# Changes to a minibinder against uroporphyrin-III C-methyltransferase

The target was uroporphyrin-III C-methyltransferase from Actinomycetes, or possibly one domain of it.

Target sequence: MVSLRTPADKNAQVTFSTKRIYETPDPSDGYRVLVDRLWPRGVSKAAAQVDLWFKDIAPSPDLRVRWHHAPAEEWSTYADEYRAELATNPAVETAHELEREHGTVTLLYAAKDPEHNHAIVLRDFLST

Starting binder sequence: MTIEEMVKAMYEEYKEIALLSIDEDEAYMILKSILYERGEENIQELVDKNLEKFLEILKELNQ

Backbone model:
């Protein structure tokens, strides 16, 4: 036996998911957490079915502004800066408490690019 | 909420965003966020009535 942490440990990594807030809510989403600092355009509170608007885990205001205006080729630099913010952010423990309480937590975001957004960085951070 | 209360909330909660980079789209999102945080019921009506003045005030602050 090479390791006590086998492939089964990694198979349990579906506890945090990401989903664009404009996609139709589904019961399989579990606890639905908006991780944007500003409420997105074009979606009402009723339609969004957000269980928690968790602004404190989003990129800081200063980082958000700089990242929003950054060239696409600099994305990973800003993603690293966000990871550094998360490393000292008390909201990370709150996110883990939500996972323990609700099982599945879906991180909702407004950005159009499903592969290059802060919610992907956050999901990966919380899953490690 | 009054426009004065909205501007005060912006300074308290969204100052860094408002002062660094603001256009109409950002002003709209800031105003809507403030109204949701305060539990206002008629969000779209309040935005419609106040957005133009709110944006005007933000632009003056960034001069």

All structures and outcomes were computed predictions, not laboratory measurements.

## 1. Binder positions 17 and 44

With aspartate in place of Ile17 and asparagine in place of Gln44, the first mutant was expected to be a stronger binder than the starting design. In helix 1, Ile17 had rested against target Arg37, Leu38 and Pro61. Aspartate gave up Leu38 but formed salt bridges with target Arg37 and Arg64, a plausible source of the gain, since position 44 in helix 3 made no lasting contact. This mutant became the current lead.

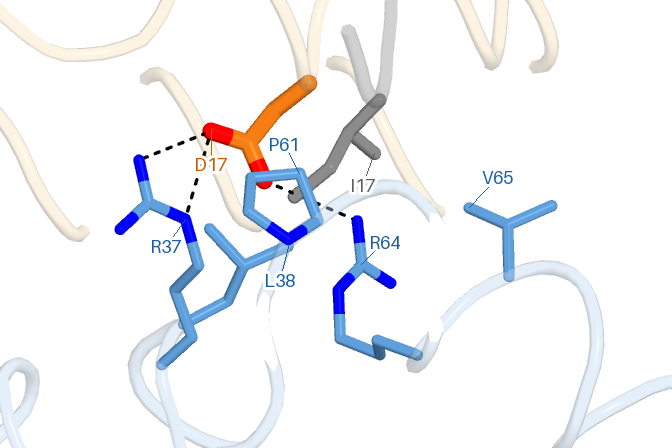
Aspartate (orange) in place of Ile17 (gray), with target Arg37, Leu38, Pro61 and Arg64 in blue. These views use one predicted model apiece and draw its polar contacts as dashes; only those that persist from model to model count as bonds in the text.

## 2. Binder positions 13, 20 and 29

Methionine in place of Glu13, phenylalanine in place of Leu20 and tyrosine in place of Met29 were expected to give a far weaker binder than the current lead. Glu13 had made a backbone hydrogen bond with target Arg37, Leu20 had covered target Pro61, Asp62 and Val65, and Met29 had touched target Leu38 and Arg41. The rings may have been too bulky, but the mutant could not be placed reliably.

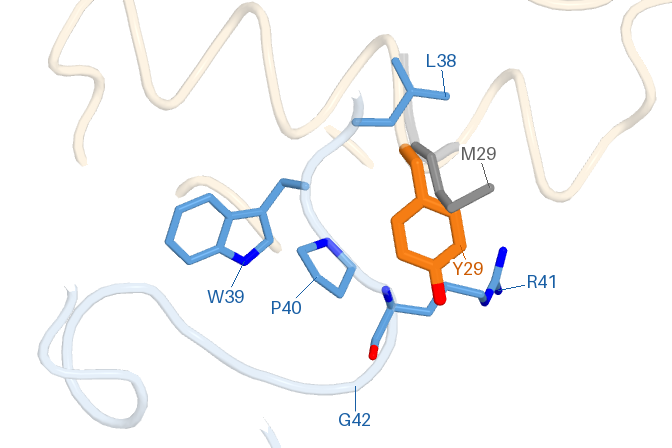
Tyrosine in place of Met29, overlaid on the earlier pose near target Leu38, Trp39 and Arg41.

## 3. Binder positions 21 and 29

A mutant with glutamate in place of Ser21 and lysine in place of Met29 was expected to be a much weaker binder. Ser21, in a loop, had no stable partner, whereas Met29 in helix 2 had lain against target Leu38 and Arg41. Without a dependable model of the complex, neither change could be singled out.

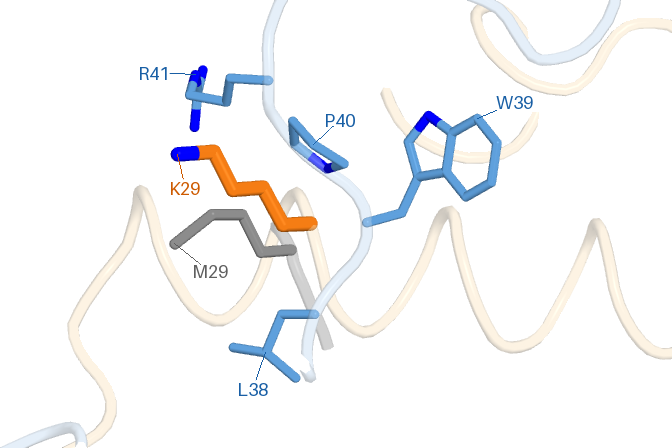
Lysine in place of Met29, overlaid on the earlier pose near target Leu38 and Arg41.

## 4. Binder positions 14, 17 and 25

Valine in place of Tyr14, with tyrosine in place of both Asp17 and Asp25, was predicted to make a far weaker binder. The original residues had supplied a hydrogen bond to target Lys55 and salt bridges to target Arg37, Arg64 and Arg41. The new arrangement was uncertain, but removing partners for these basic residues probably mattered.

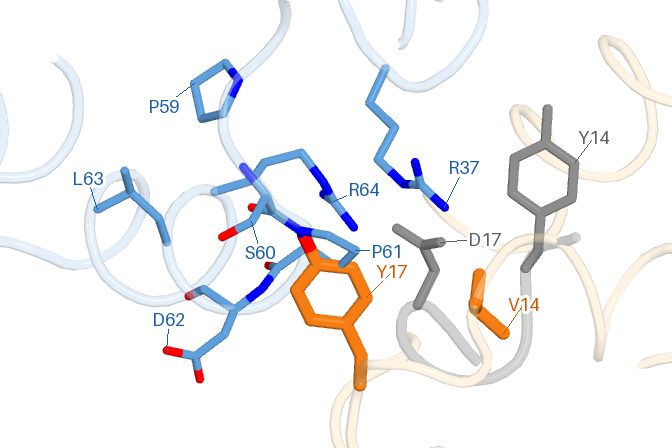
Tyrosine in place of Asp17 and valine in place of Tyr14, overlaid on the earlier pose near target Arg37, Pro61 and Arg64.

## 5. Binder positions 17, 20 and 28

This mutant carried phenylalanine in place of Asp17, aspartate in place of Leu20 and tryptophan in place of Tyr28. It was expected to be a much weaker binder, and no trustworthy complex emerged. Possible causes were the loss of Asp17's salt bridges, a charge beside nonpolar target Pro61 and Val65, and a larger ring against target Arg41.

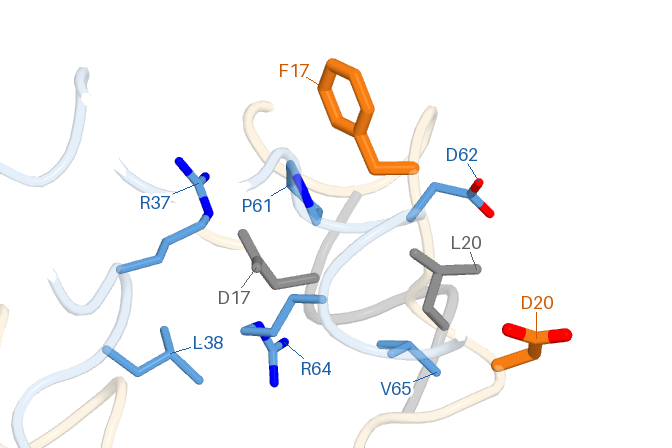
Phenylalanine in place of Asp17 and aspartate in place of Leu20, overlaid on the earlier pose near target Arg37, Pro61 and Val65.

## 6. Binder positions 26, 29 and 32

In helix 2, aspartate in place of Glu26, lysine in place of Met29 and alanine in place of Lys32 were expected to yield a far stronger binder. Asp26 kept the salt bridge to target Arg64, and Ala32 still touched target Trp39. Lys29 lay along target Leu38 and Arg41 as methionine had, despite the nearby positive charge of Arg64.

Elsewhere, binder Tyr36 lost its hydrogen bond to the target Lys45 backbone but reached target Trp53. Binder Ile43 met Lys45, and binder Asn44 hydrogen-bonded to the target Gly42 backbone. The shorter side chains at 26 and 32 may have let the binder settle closer, although no change was isolated. Lys29, also present in mutant 3, was evidently tolerated in this combination. All three changes entered the current lead.

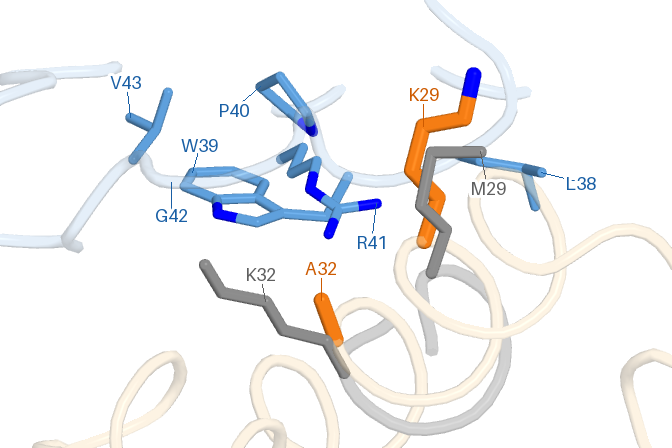
Lysine in place of Met29 and alanine in place of Lys32, with target Leu38, Trp39 and Arg41.

## 7. Binder positions 14, 17 and 44

With phenylalanine in place of Tyr14, isoleucine in place of Asp17 and alanine in place of Asn44, a far weaker binder than the current lead was expected. The changes removed the polar groups that had engaged target Lys55, Arg37 and Gly42, respectively, and none of the replacements held a contact. The binder shifted, bringing its Ile22 onto target His68 and its Lys29 onto target Trp39 and Pro40, which suggested that those groups had helped position it.

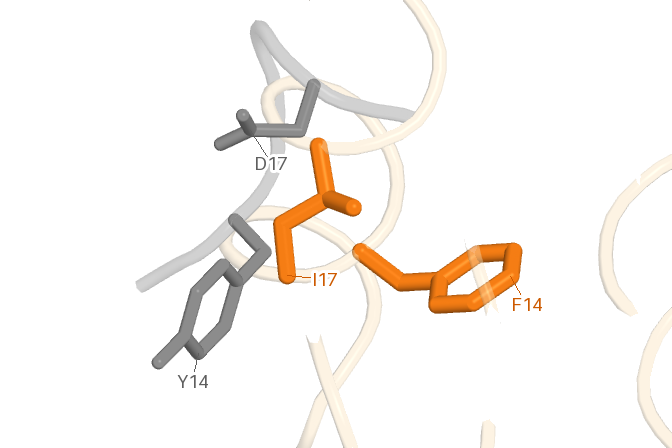
Isoleucine in place of Asp17 and phenylalanine in place of Tyr14, with the earlier binder overlaid on the new pose and no target residue near enough to draw.

## 8. Binder positions 17, 24 and 37

Glutamate in place of Asp17, tryptophan in place of Glu24 and valine in place of Glu37 produced what was expected to be a much weaker binder. Glu17 preserved the salt bridge to target Arg37, but Trp24 could only lean on target Arg41, where glutamate had paired with its charge. Val37 scarcely reached target Trp53 and Lys55, losing the salt bridge to the latter. The missing charge pairs were a likely cause.

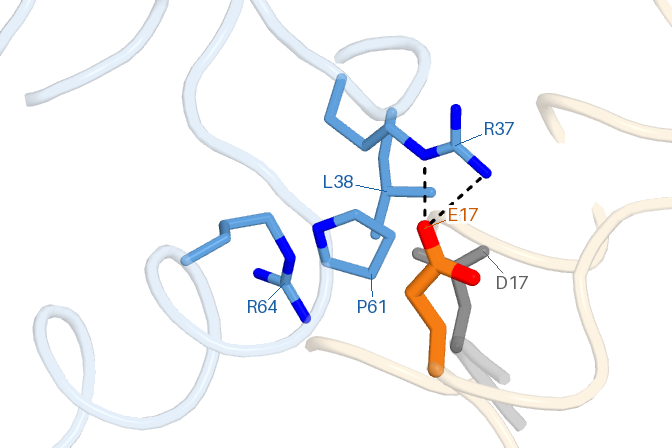
Glutamate in place of Asp17, with target Arg37, Pro61 and Arg64.

## 9. Binder positions 29 and 44

The mutant with glutamine in place of Lys29 and aspartate in place of Asn44 was expected to be a weaker binder. Gln29 removed the positive charge near target Arg64 and kept target Leu38, but lost target Arg41. Asp44 only grazed target Gly42 and Val43, perhaps because it lacked asparagine's hydrogen-bond donor.

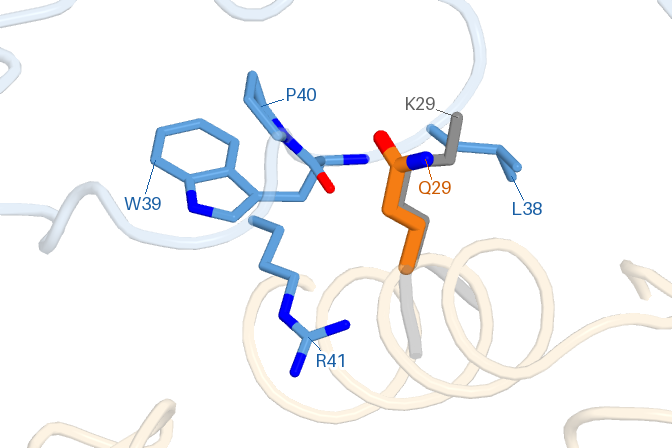
Glutamine in place of Lys29, with target Leu38 and Arg41.

## 10. Binder positions 9 and 52

Serine in place of Ala9 and lysine in place of Glu52 left predicted binding essentially unchanged. These positions, in helices 1 and 3, had no persistent target contact before or after. The changes were not carried forward.

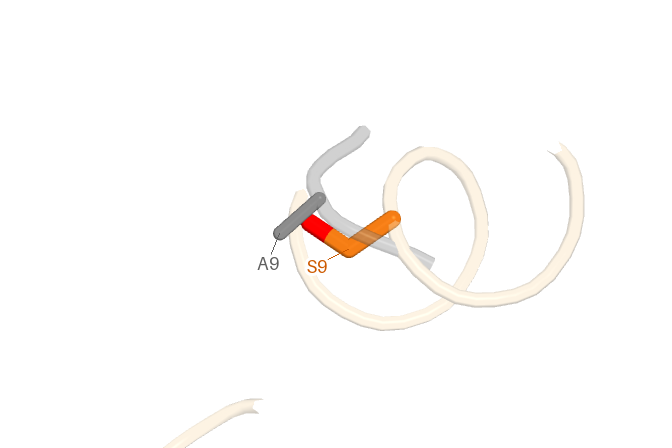
Serine in place of Ala9, with no target residue near enough to draw.

## 11. Binder positions 14 and 33

For arginine in place of Tyr14 and threonine in place of Ser33, the expectation was a far weaker binder. Thr33 retained serine's hydrogen bond to the target Trp39 backbone and its contact with target Trp53, although binder Glu37 left that ring. Arg14 gave up tyrosine's contacts and put a positive charge beside target Arg37 and Lys55, making repulsion a plausible explanation.

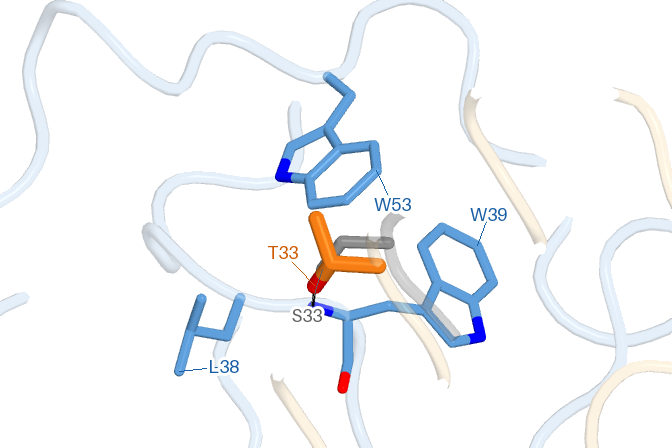
Threonine in place of Ser33, with target Leu38, Trp39 and Trp53.

## 12. Binder positions 14, 30 and 41

Leucine in place of Tyr14, threonine in place of Ile30 and glycine in place of Glu41 were expected to make a much weaker binder. Leu14 lost target Leu38 and Lys55, Thr30 hardly met Leu38, and binder loop position 41 remained without a partner. The smaller side chains probably left hydrophobic Leu38 poorly covered.

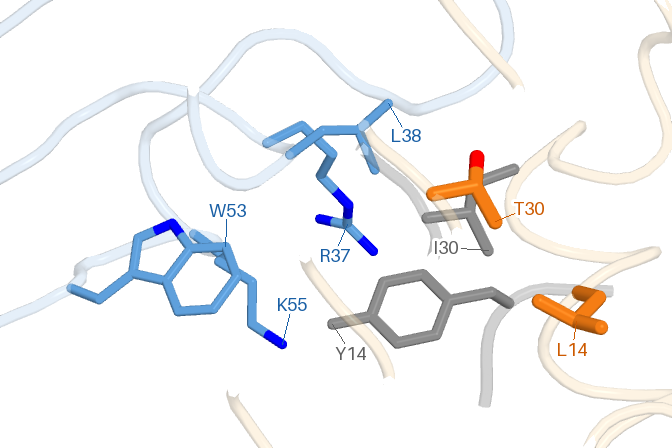
Leucine in place of Tyr14 and threonine in place of Ile30, with target Leu38, Trp53 and Lys55.

## 13. Binder positions 17 and 29

With tyrosine in place of Asp17 and proline in place of Lys29, the design was expected to be a far weaker binder. Tyr17 spread over target Arg37, Leu38, Pro61 and Val65 but made no salt bridge. Pro29 lost target Arg41 and may have distorted helix 2. Binder Tyr14 and Glu24 also lost their polar links to target Lys55 and Arg41.

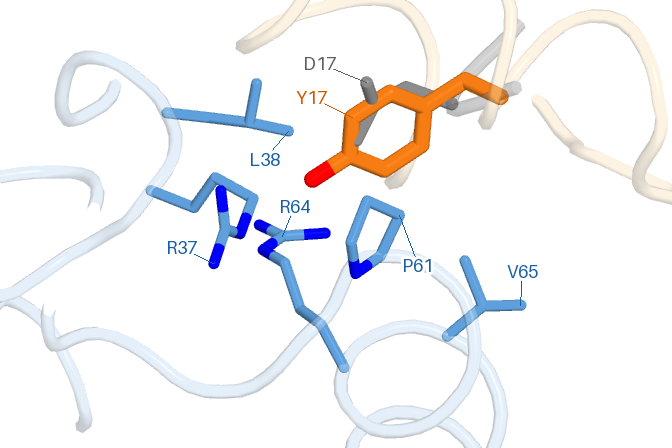
Tyrosine in place of Asp17, with target Arg37, Leu38, Pro61 and Val65.

## 14. Binder positions 20, 26 and 41

This mutant combined lysine in place of Leu20, glutamate in place of Asp26 and aspartate in place of Glu41. A much weaker binder was expected. Glu26 still paired with target Arg64 and also touched target His68, while Asp41 gained a salt bridge to target Lys45. These additions apparently could not offset losing leucine's cover of target Pro61, Asp62 and Val65.

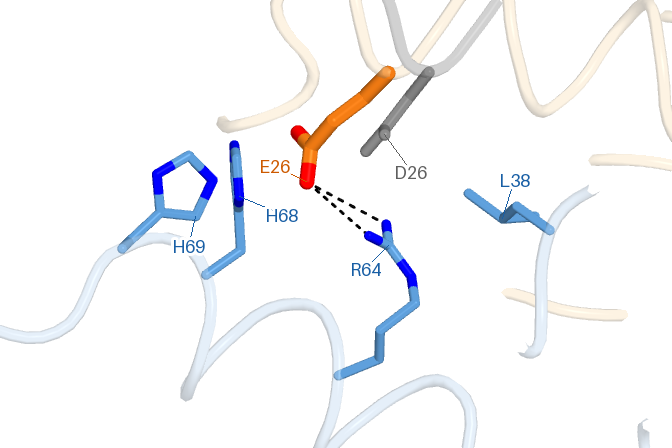
Glutamate in place of Asp26, with target Arg64, His68 and His69.

## 15. Binder positions 16, 26 and 44

Lysine in place of Glu16, glutamate in place of Asp26 and alanine in place of Asn44 were predicted to give a far weaker binder. The original residues had engaged target Pro61, Arg64 and Gly42, respectively. Alanine could not supply asparagine's side-chain hydrogen bond, but the modelled complex was too uncertain to explain the result.

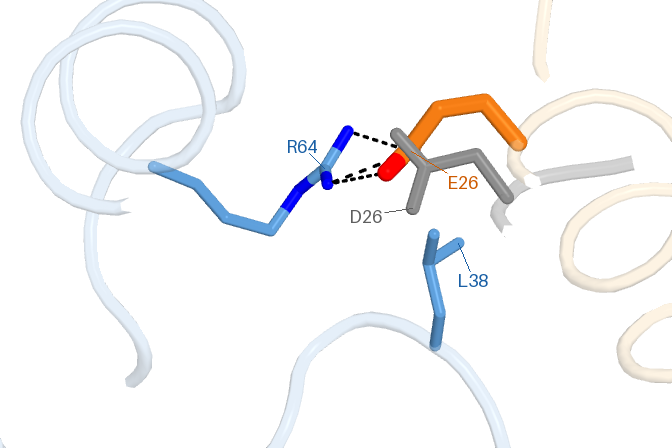
Glutamate in place of Asp26, with target Leu38 and Arg64.

## 16. Binder positions 25 and 37

Carrying lysine in place of Asp25 and aspartate in place of Glu37, this mutant was expected to be a much weaker binder. Target Arg41 lost its salt bridges to both binder Asp25 and Glu24, consistent with lysine disrupting an acidic patch. The shorter Asp37 still paired with target Lys55 but no longer touched target Trp53.

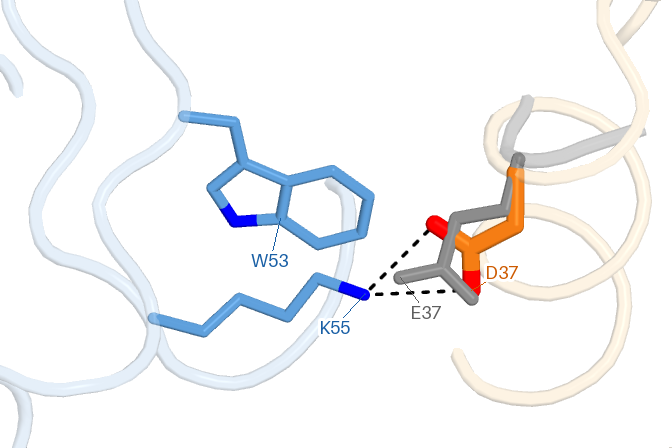
Aspartate in place of Glu37, with target Trp53 and Lys55.

## 17. Binder positions 24, 30 and 36

With leucine in place of Glu24, glutamine in place of Ile30 and isoleucine in place of Tyr36, a weaker binder was expected. Gln30 stayed against target Leu38, and Ile36 against target Trp39, Lys45 and Trp53. The decline may have come from losing Glu24's salt bridge to target Arg41, binder Ile43's contact with Lys45 and binder Asn44's hydrogen bond to target Gly42.

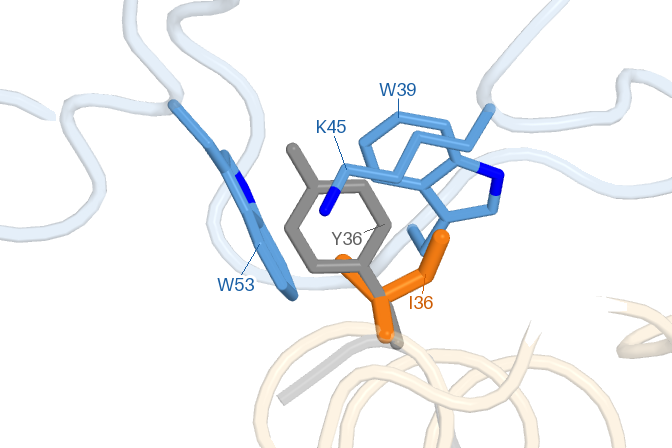
Isoleucine in place of Tyr36, with target Trp39, Lys45 and Trp53.

## What the predictions favored

Mutant 6 was the best design overall, differing from the start by Asp17, Asp26, Lys29, Ala32 and Asn44. Its interface was confidently modelled, and it was expected to be a far stronger binder than the starting design.

Final binder sequence: MTIEEMVKAMYEEYKEDALLSIDEDDAYKILASILYERGEENINELVDKNLEKFLEILKELNQ

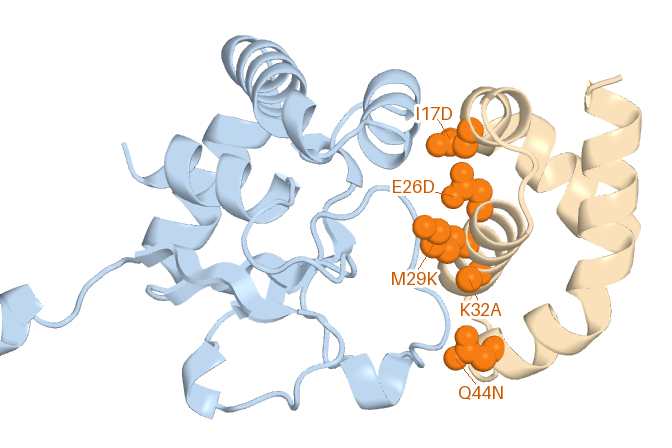
The final complex, with the target pale blue, the binder pale orange and side chains differing from the start as orange spheres.

The predictions favored acidic binder residues facing the target's basic ones: Asp17 at Arg37, Glu24 and Asp25 at Arg41, Asp26 at Arg64, and Glu37 at Lys55. They also favored nonpolar cover, with binder Leu20 on target Pro61 and Val65, Tyr14 and Ile30 on target Leu38, and small Ala32 and bulky Tyr36 on target Trp39. Hydrogen-bonding side chains completed the interface, linking binder Tyr14 to target Lys55, and binder Ser33 and Asn44 to the target backbone.

Because changes always came in groups, these preferences remained inferences. The predictions disfavored mutants with positive charge at binder positions 14, 16, 20 or 25, an aromatic ring at 17, proline in helix 2 or any tested replacement of Tyr14, whereas lysine was acceptable at 29 alongside Asp26 and Ala32.